Client: The target is a minor capsid protein from Paenibacillus, possibly just one domain of it: MAFIPMHQTAVISPFTGNDPDYNEPQYGADYSLACRFDEGVKLVRNRNGEEVVSVGAFLFDKLADISINDRLTFTNELGTVTTYDPLTISVIRDFSGRPILTEVSV

The starting nanobody, numbered sequentially along its chain, is: QVQLVESGGGLVQTGGSLRLSCAASGRTDSISAMGWFRQAPGKEREFVSSILWRTGITFYANSVKGRFTISRDNAKNTVYLQMNSLKAEDTAVYYCAAADRGYGDYDSESDYDYWGQGTQVTVSS

This is the structural model for those sequences.
Amino acid sequence: MAFIPMHQTAVISPFTGNDPDYNEPQYGADYSLACRFDEGVKLVRNRNGEEVVSVGAFLFDKLADISINDRLTFTNELGTVTTYDPLTISVIRDFSGRPILTEVSV
Amino acid sequence: QVQLVESGGGLVQTGGSLRLSCAASGRTDSISAMGWFRQAPGKEREFVSSILWRTGITFYANSVKGRFTISRDNAKNTVYLQMNSLKAEDTAVYYCAAADRGYGDYDSESDYDYWGQGTQVTVSS
Repeated sequence: MAFIPMHQTAVISPFTGNDPDYNEPQYGADYSLACRFDEGVKLVRNRNGEEVVSVGAFLFDKLADISINDRLTFTNELGTVTTYDPLTISVIRDFSGRPILTEVSV
Repeated sequence: QVQLVESGGGLVQTGGSLRLSCAASGRTDSISAMGWFRQAPGKEREFVSSILWRTGITFYANSVKGRFTISRDNAKNTVYLQMNSLKAEDTAVYYCAAADRGYGDYDSESDYDYWGQGTQVTVSS
């Protein structure tokens, strides 16, 4: 069981590298992960040290197989499909150090 | 629908080294992690090491940290376990495992969906 309820689904498009001829991002086969998506505007600090605006966060169980260059696609209850690029990825751990959640700010 | 074949087991003296290989075939594009477990006679199978397929992040059981190194060759769908400074306690059947669910702790048997047949490692004094 997940640490918190995971009633939503995110589709992950895993980054596999750039096209060597055109230097364009390439993606492998999509897969789905159960998640919780919390909408909310906040400032986060990206990997370049820049403050950027986050519009929400995905929570996944344990250690999710998601990289900073992946794409996340989410369909809300109204059927709106939105594609997100990760801004930050963090692992939330219990006091024993075991991973309980992966948080992806988008 | 993923098949795993281990190789590289054998007999080695205490202090010696051995390299295990595990080749994956079938629907390998869905693999998110691969790892190694071992089972000594009369004992429960225990976690040894694992590697996340896309990021290369590795995990080790405390008993093998500093002595064993896991690595991967994504082009060959193969994971390796370099075992150095081997001890009698390392004697076991070593099993390769693969996960295709995209999340987990990766240090528990329940995180893995596919298993190899095992390869015997025997460390003698």

Consultant: All structures and binding outcomes here are computer predictions, not measurements.

Client: What happens to predicted binding if we mutate the binder's arginine 54 to tyrosine and aspartate 111 to glutamate?

Consultant: It gets weaker, so the starting design remains the baseline. The mutations trade a positive charge in the CDR2 loop for an aromatic ring and lengthen an acidic side chain in CDR3. Neither design docks reliably, so contacts can't explain the difference.

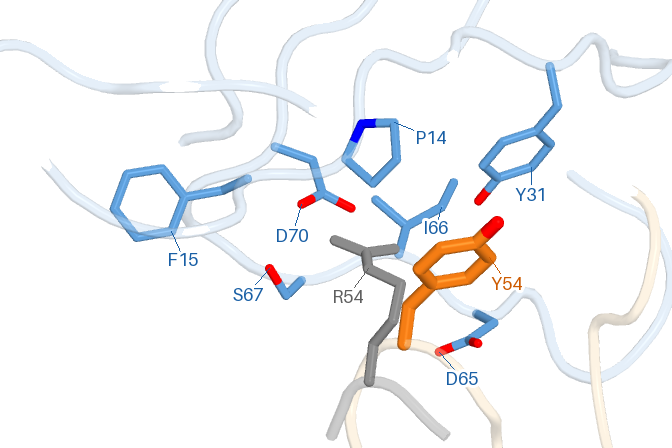
Arginine 54 to tyrosine, with the old side chain in gray, the new one in orange and target residues, including Pro14, Asp65 and Asp70, in blue. Dashes in these pictures mark polar contacts in a single prediction; the text follows the consensus of the predictions, so the two can differ.

Client: Is tyrosine 103 to phenylalanine, with aspartate 105 to glutamate, an upgrade?

Consultant: No, it's a predicted downgrade, and we keep the baseline. These conservative CDR3 mutations remove a hydroxyl and extend an acid by one carbon. There is still no dependable binding position to interpret.

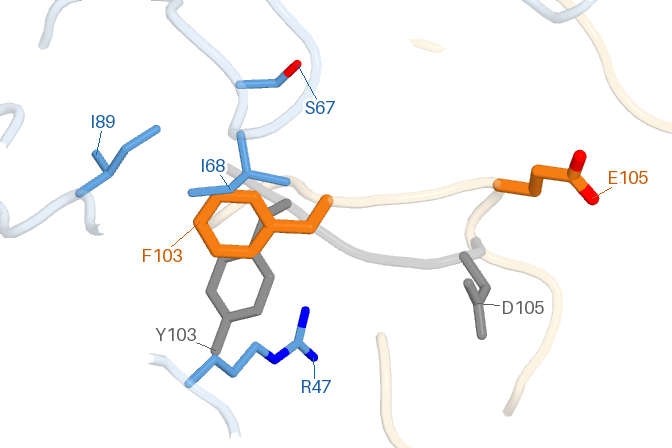
Tyrosine 103 to phenylalanine and aspartate 105 to glutamate, shown with target Arg47, Ser67, Ile68 and Ile89.

Client: Is the variant with arginine 54 to methionine and glycine 102 to tyrosine a stronger binder?

Consultant: No, it's predicted to be weaker, and we drop it. CDR2 loses a charge and CDR3 exchanges a flexible glycine for a bulky ring. With the docking still uncertain, I can't say which matters.

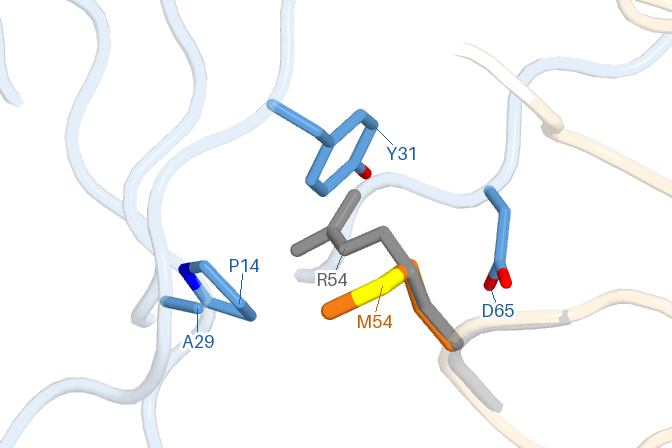
Arginine 54 to methionine, shown with target Pro14, Ala29, Tyr31 and Asp65.

Client: How do tyrosine 103 to glutamine and aspartate 105 to serine affect the thermodynamic favourability of binding?

Consultant: It goes up in the prediction, and this becomes the baseline. A defined interface appears: the binder's Gln103 hydrogen-bonds to the backbone of target Asp61 and rests against target Ala64, while its Ser105 grazes target Lys62. A slim amide may reach that backbone more easily than a ring, and shedding a negative charge may help near the target's acids. This step can't separate the two effects.

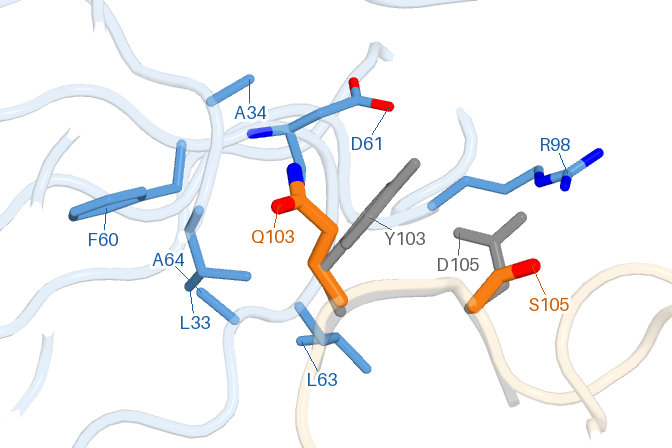
Tyrosine 103 to glutamine and aspartate 105 to serine, shown with target Asp61, Leu63 and Ala64.

Client: Does the serine 32 to arginine variant outperform the baseline at binding?

Consultant: No, it's predicted to underperform badly, so serine stays. The binder's Ser32, in CDR1, sits against target Asp65. Arginine could in principle pair with that acid, but the complex loses its defined arrangement, perhaps because there is too little room.

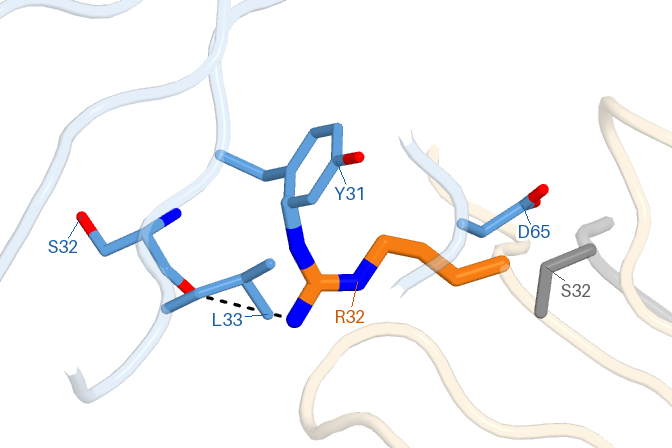
Serine 32 to arginine, shown with target Tyr31, Ser32, Leu33 and Asp65.

Client: Would arginine 101 to serine, with tyrosine 106 to tryptophan, be a step backward for this binder?

Consultant: Yes, predicted binding worsens sharply, and neither is kept. In the baseline's CDR3, Arg101 lies against target Pro14 and Tyr31 and forms a salt bridge with target Asp65, while Tyr106 leans on target Leu63. The variant has no reliable fit. Losing arginine's reach and charge could explain that, as could enlarging the ring.

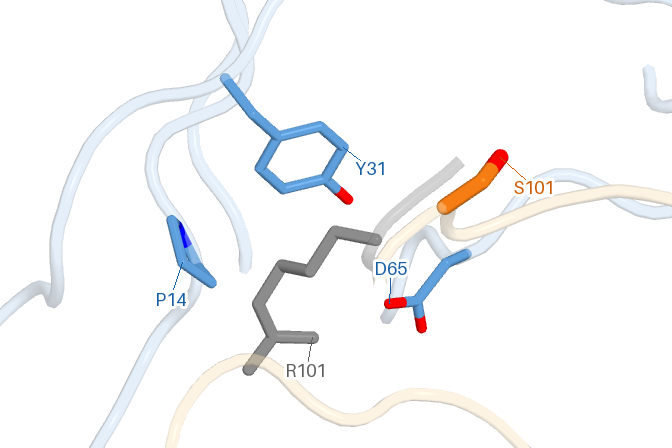
Arginine 101 to serine, overlaid on the baseline complex with target Pro14, Tyr31 and Asp65.

Client: What happens to binding if we go with glutamine 103 to alanine?

Consultant: It's predicted to get much weaker, so we retain glutamine. Alanine's methyl group can't hydrogen-bond to the backbone of target Asp61, and the docking becomes uncertain again. This suggests that the binder's Gln103 helps anchor the current arrangement, and that simply removing the original ring isn't enough.

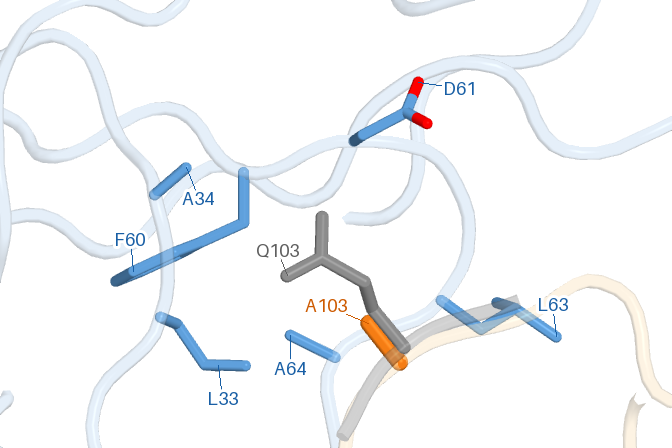
Glutamine 103 to alanine, shown with target Asp61, Leu63 and Ala64.

Client: Is serine 32 to arginine an upgrade when paired with glycine 102 to phenylalanine?

Consultant: No, the prediction is a downgrade, and the baseline stands. Both original binder residues meet target Asp65, Ser32 by resting against it and Gly102 through a hydrogen bond between backbones. The variant doesn't settle into a clear position. Crowding is plausible, but the arginine is disruptive alone, so we learn little about phenylalanine.

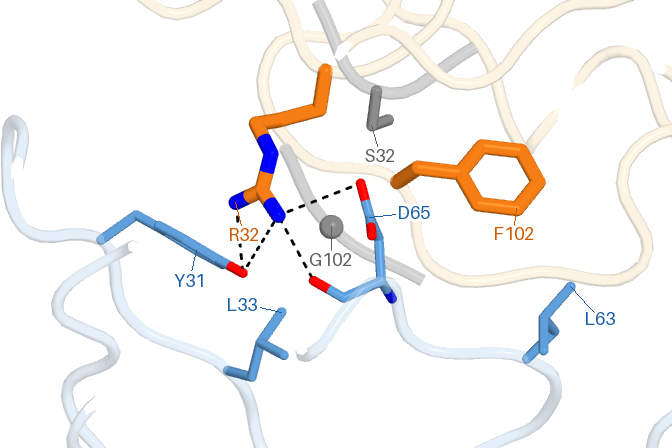
Glycine 102 to phenylalanine and serine 32 to arginine, shown with target Tyr31, Leu33, Leu63 and Asp65.

Client: Is the tyrosine 106 to glutamine variant a stronger binder?

Consultant: No, it's expected to be far weaker, and we discard it. The binder's Tyr106 covers the hydrophobic side chain of target Leu63, and with glutamine no convincing complex forms. A neutral amide apparently offers nothing to make up for that lost contact.

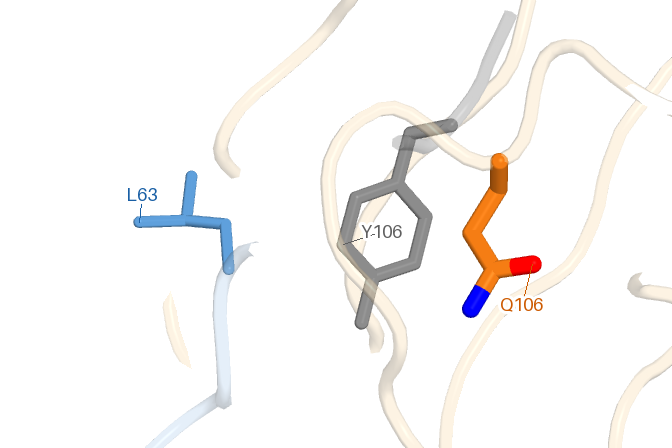
Tyrosine 106 to glutamine, shown with target Leu63.

Client: How is the favourability of binding affected by arginine 101 to glutamate and aspartate 107 to asparagine?

Consultant: Its predicted value goes down steeply, so both are left behind. The binder's Arg101 pairs with target Asp65, and glutamate would put like charges together there. Its Asp107 only brushes target Arg98. The charge reversal is the likelier reason the docking loses definition, though this step doesn't isolate it.

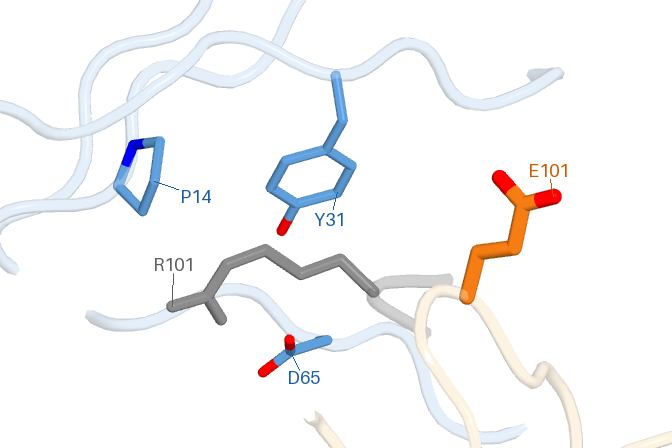
Arginine 101 to glutamate, overlaid on the baseline complex with target Pro14, Tyr31 and Asp65.

Client: Does the variant with isoleucine 57 to leucine and tyrosine 106 to aspartate outperform the baseline?

Consultant: Yes, by a wide predicted margin, and it becomes the baseline. The binder's Asp106 gives up tyrosine's contact with target Leu63 and forms salt bridges with target Lys62 and Arg98. In CDR2, where Ile57 had no consistent contact, Leu57 now meets that target leucine.

The binder also shifts. Its Leu52 settles against target Leu63 and Asp65, and its Trp53 backbone hydrogen-bonds to that aspartate, which loses its contacts with binder Ser32, Arg101 and Gly102. My reading is that CDR2 takes over the hydrophobic contact while position 106 supplies a charge that glutamine lacks, but the credit belongs to the pair.

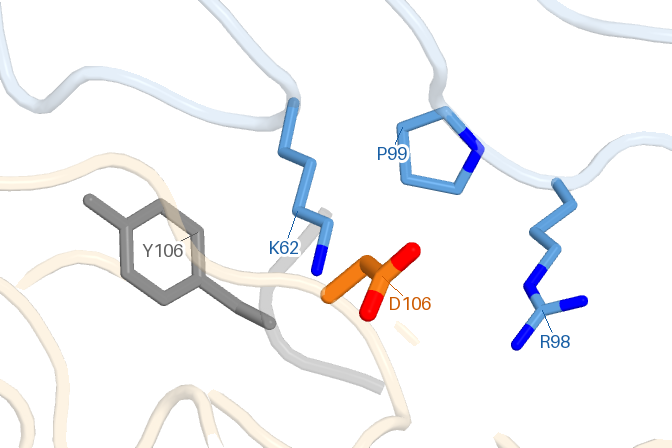
Tyrosine 106 to aspartate, shown with target Lys62, Arg98 and Pro99.

Client: Would leucine 52 to valine, with serine 108 to valine, be a step backward?

Consultant: Yes, modelled binding worsens greatly, and we keep neither. The binder's Val52 still touches target Leu63 and Asp65, and its position 108 skims target Lys62 and Arg98 either way. But binder Trp53 and Thr55 lose their hydrogen bonds to target Asp65, while binder Ser32 regains contact with it. The shorter, branched valine at 52 may seat CDR2 differently, although a contribution from 108 can't be excluded.

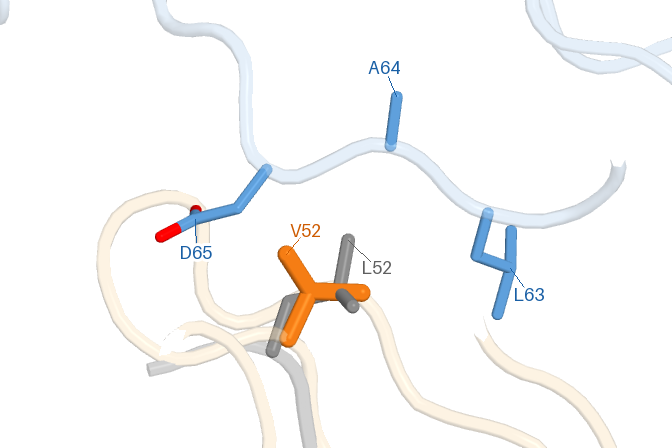
Leucine 52 to valine, shown with target Leu63, Ala64 and Asp65.

Client: What happens to binding with phenylalanine 59 to tyrosine?

Consultant: It's predicted to improve, and Tyr59 joins the baseline. Either ring at this CDR2 position lies against target Arg98 and Pro99, and the binder's Asp106 actually loses its salt bridge to that arginine. A hydroxyl may suit this partly polar surface, but the contacts themselves don't explain the gain.

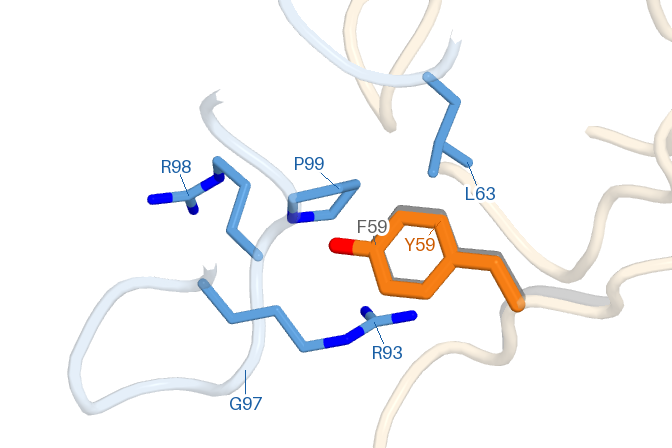
Phenylalanine 59 to tyrosine, shown with target Arg93, Gly97, Arg98 and Pro99.

Client: Is arginine 101 to glycine an upgrade?

Consultant: No, it's a large predicted downgrade, so arginine stays. The binder's Arg101 now hydrogen-bonds to the backbone of target Ala29 and lies against target Tyr31, whereas glycine only just reaches target Ser32. Binder Leu57 also leaves target Leu63, and the return of the bridge from binder Asp106 to target Arg98 doesn't compensate. The long side chain seems to brace the wider interface.

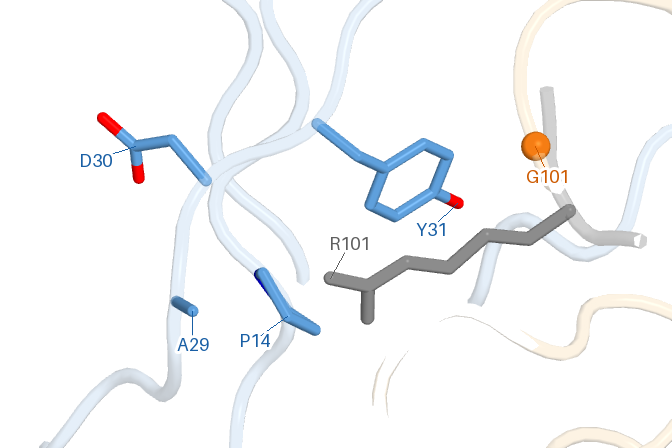
Arginine 101 to glycine, shown with target Pro14, Ala29, Asp30 and Tyr31.

Client: Is the variant with threonine 55 to proline and glycine 104 to leucine a stronger binder?

Consultant: No, it's predicted to be much weaker, and the baseline holds. The binder's Thr55 hydrogen-bonds to target Asp65 through both backbone and side chain, and touches target Ser67. Proline has neither a backbone NH nor a hydroxyl. Binder Gly104 lightly contacts target Asp61, Lys62 and Leu63, where leucine might not fit. Either mutation could explain why a well-defined complex no longer forms.

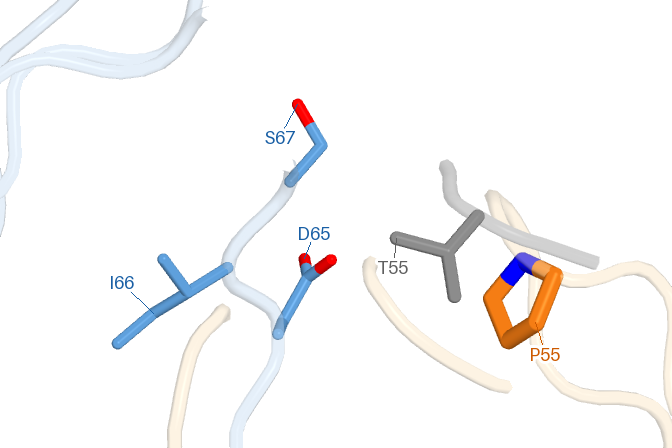
Threonine 55 to proline, shown with target Asp65, Ile66 and Ser67.

Client: How is the thermodynamic favourability of binding affected by arginine 101 to leucine and aspartate 106 to glutamate?

Consultant: It goes down a long way in the prediction, so neither carries forward. The binder's Leu101 keeps the contact with target Tyr31 but can't hydrogen-bond to target Ala29. Its Glu106 still touches target Lys62 and Pro99, but the salt bridge moves from that lysine to target Arg98. Binder Leu57 again leaves target Leu63. The resemblance to the Gly101 variant suggests that losing arginine is part of the cost.

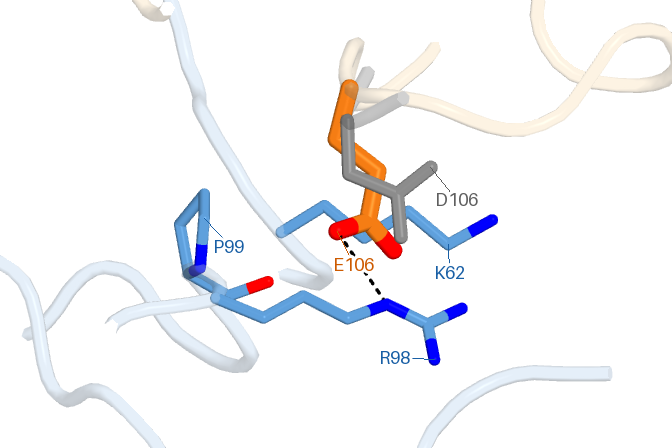
Aspartate 106 to glutamate, shown with target Lys62, Arg98 and Pro99.

Client: Does the variant with arginine 54 to serine and arginine 101 to aspartate outperform the baseline?

Consultant: No, it's predicted to fall far short, and both arginines stay. The binder's Arg54 rests on target Pro14, hydrogen-bonds with target Asp65 and forms a salt bridge with target Asp70. Serine lacks that reach and charge, and aspartate at 101 is ill-suited to replace arginine's hold on target Ala29 and Tyr31. The docking becomes unreliable, plausibly from the combined loss.

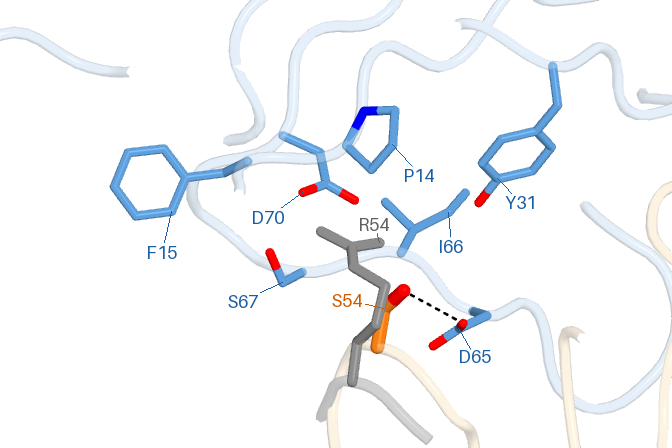
Arginine 54 to serine, shown with target Pro14, Asp65, Ser67 and Asp70.

Client: Would serine 105 to tyrosine be a step backward?

Consultant: Yes, predicted binding worsens, so serine remains. The binder's Tyr105 preserves a backbone-to-backbone hydrogen bond with target Leu63 and adds packing against it. Binder Ser32 also gains a contact, and binder Arg54 a salt bridge, with target Asp65. However, binder Leu52 loses target Leu63, and the backbones of binder Trp53 and Thr55 release target Asp65. The ring seems to displace CDR2 contacts worth more than those it adds.

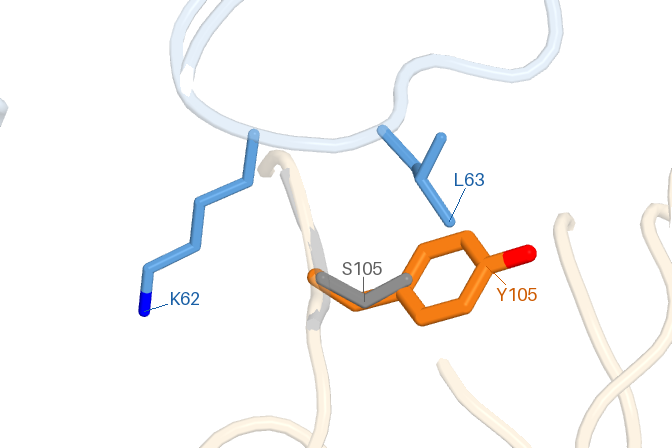
Serine 105 to tyrosine, shown with target Lys62 and Leu63.

Client: Which design comes out best overall?

Consultant: The one carrying Leu57, Tyr59, Gln103, Ser105 and Asp106. It has a confidently modelled interface and is predicted to bind far better than the starting design.

Its sequence is: QVQLVESGGGLVQTGGSLRLSCAASGRTDSISAMGWFRQAPGKEREFVSSILWRTGLTYYANSVKGRFTISRDNAKNTVYLQMNSLKAEDTAVYYCAAADRGQGSDDSESDYDYWGQGTQVTVSS

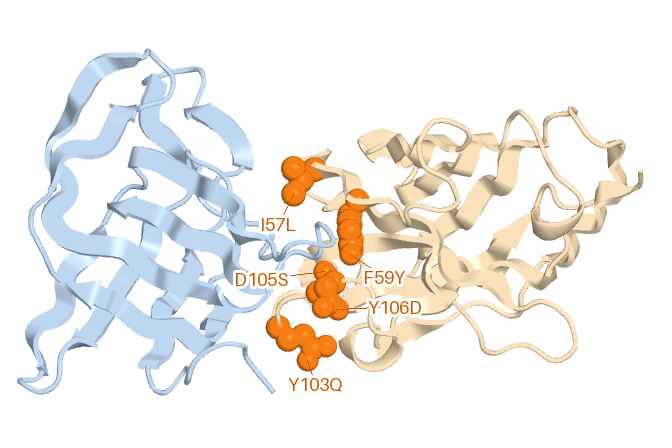
The whole final complex, with the target in pale blue, the binder in pale orange and the side chains that differ from the start as orange spheres.

Client: What does this target want from a binder?

Consultant: The predictions favour a grip on the target loop from Lys62 to Ser67. Target Asp65 takes hydrogen bonds from binder Trp53, Arg54 and Thr55, largely through their backbones. Target Leu63 suits leucines at binder positions 52 and 57, with a small serine at 105 bonding to its backbone.

Around that core, they favour long, positive side chains at binder positions 54 and 101, reaching target Asp70 and target Ala29 and Tyr31 respectively. The target's basic patch suits acids, with binder Asp106 and Asp111 pairing with target Lys62, and binder Asp107 with target Arg98. Tyrosine is preferred to phenylalanine at binder position 59, against target Arg98 and Pro99. Binder Gln103 matters in the earlier arrangement, though it isn't among the main final contacts.

The predictions disfavour replacing binder Arg101, putting arginine at 32 or putting tyrosine at 105. Valine at 52 and proline at 55 are also suspect, though each appears only in a pair. Above all, they weigh against mutations that loosen CDR2's hold on target Leu63 and Asp65, even when a new contact comes in exchange.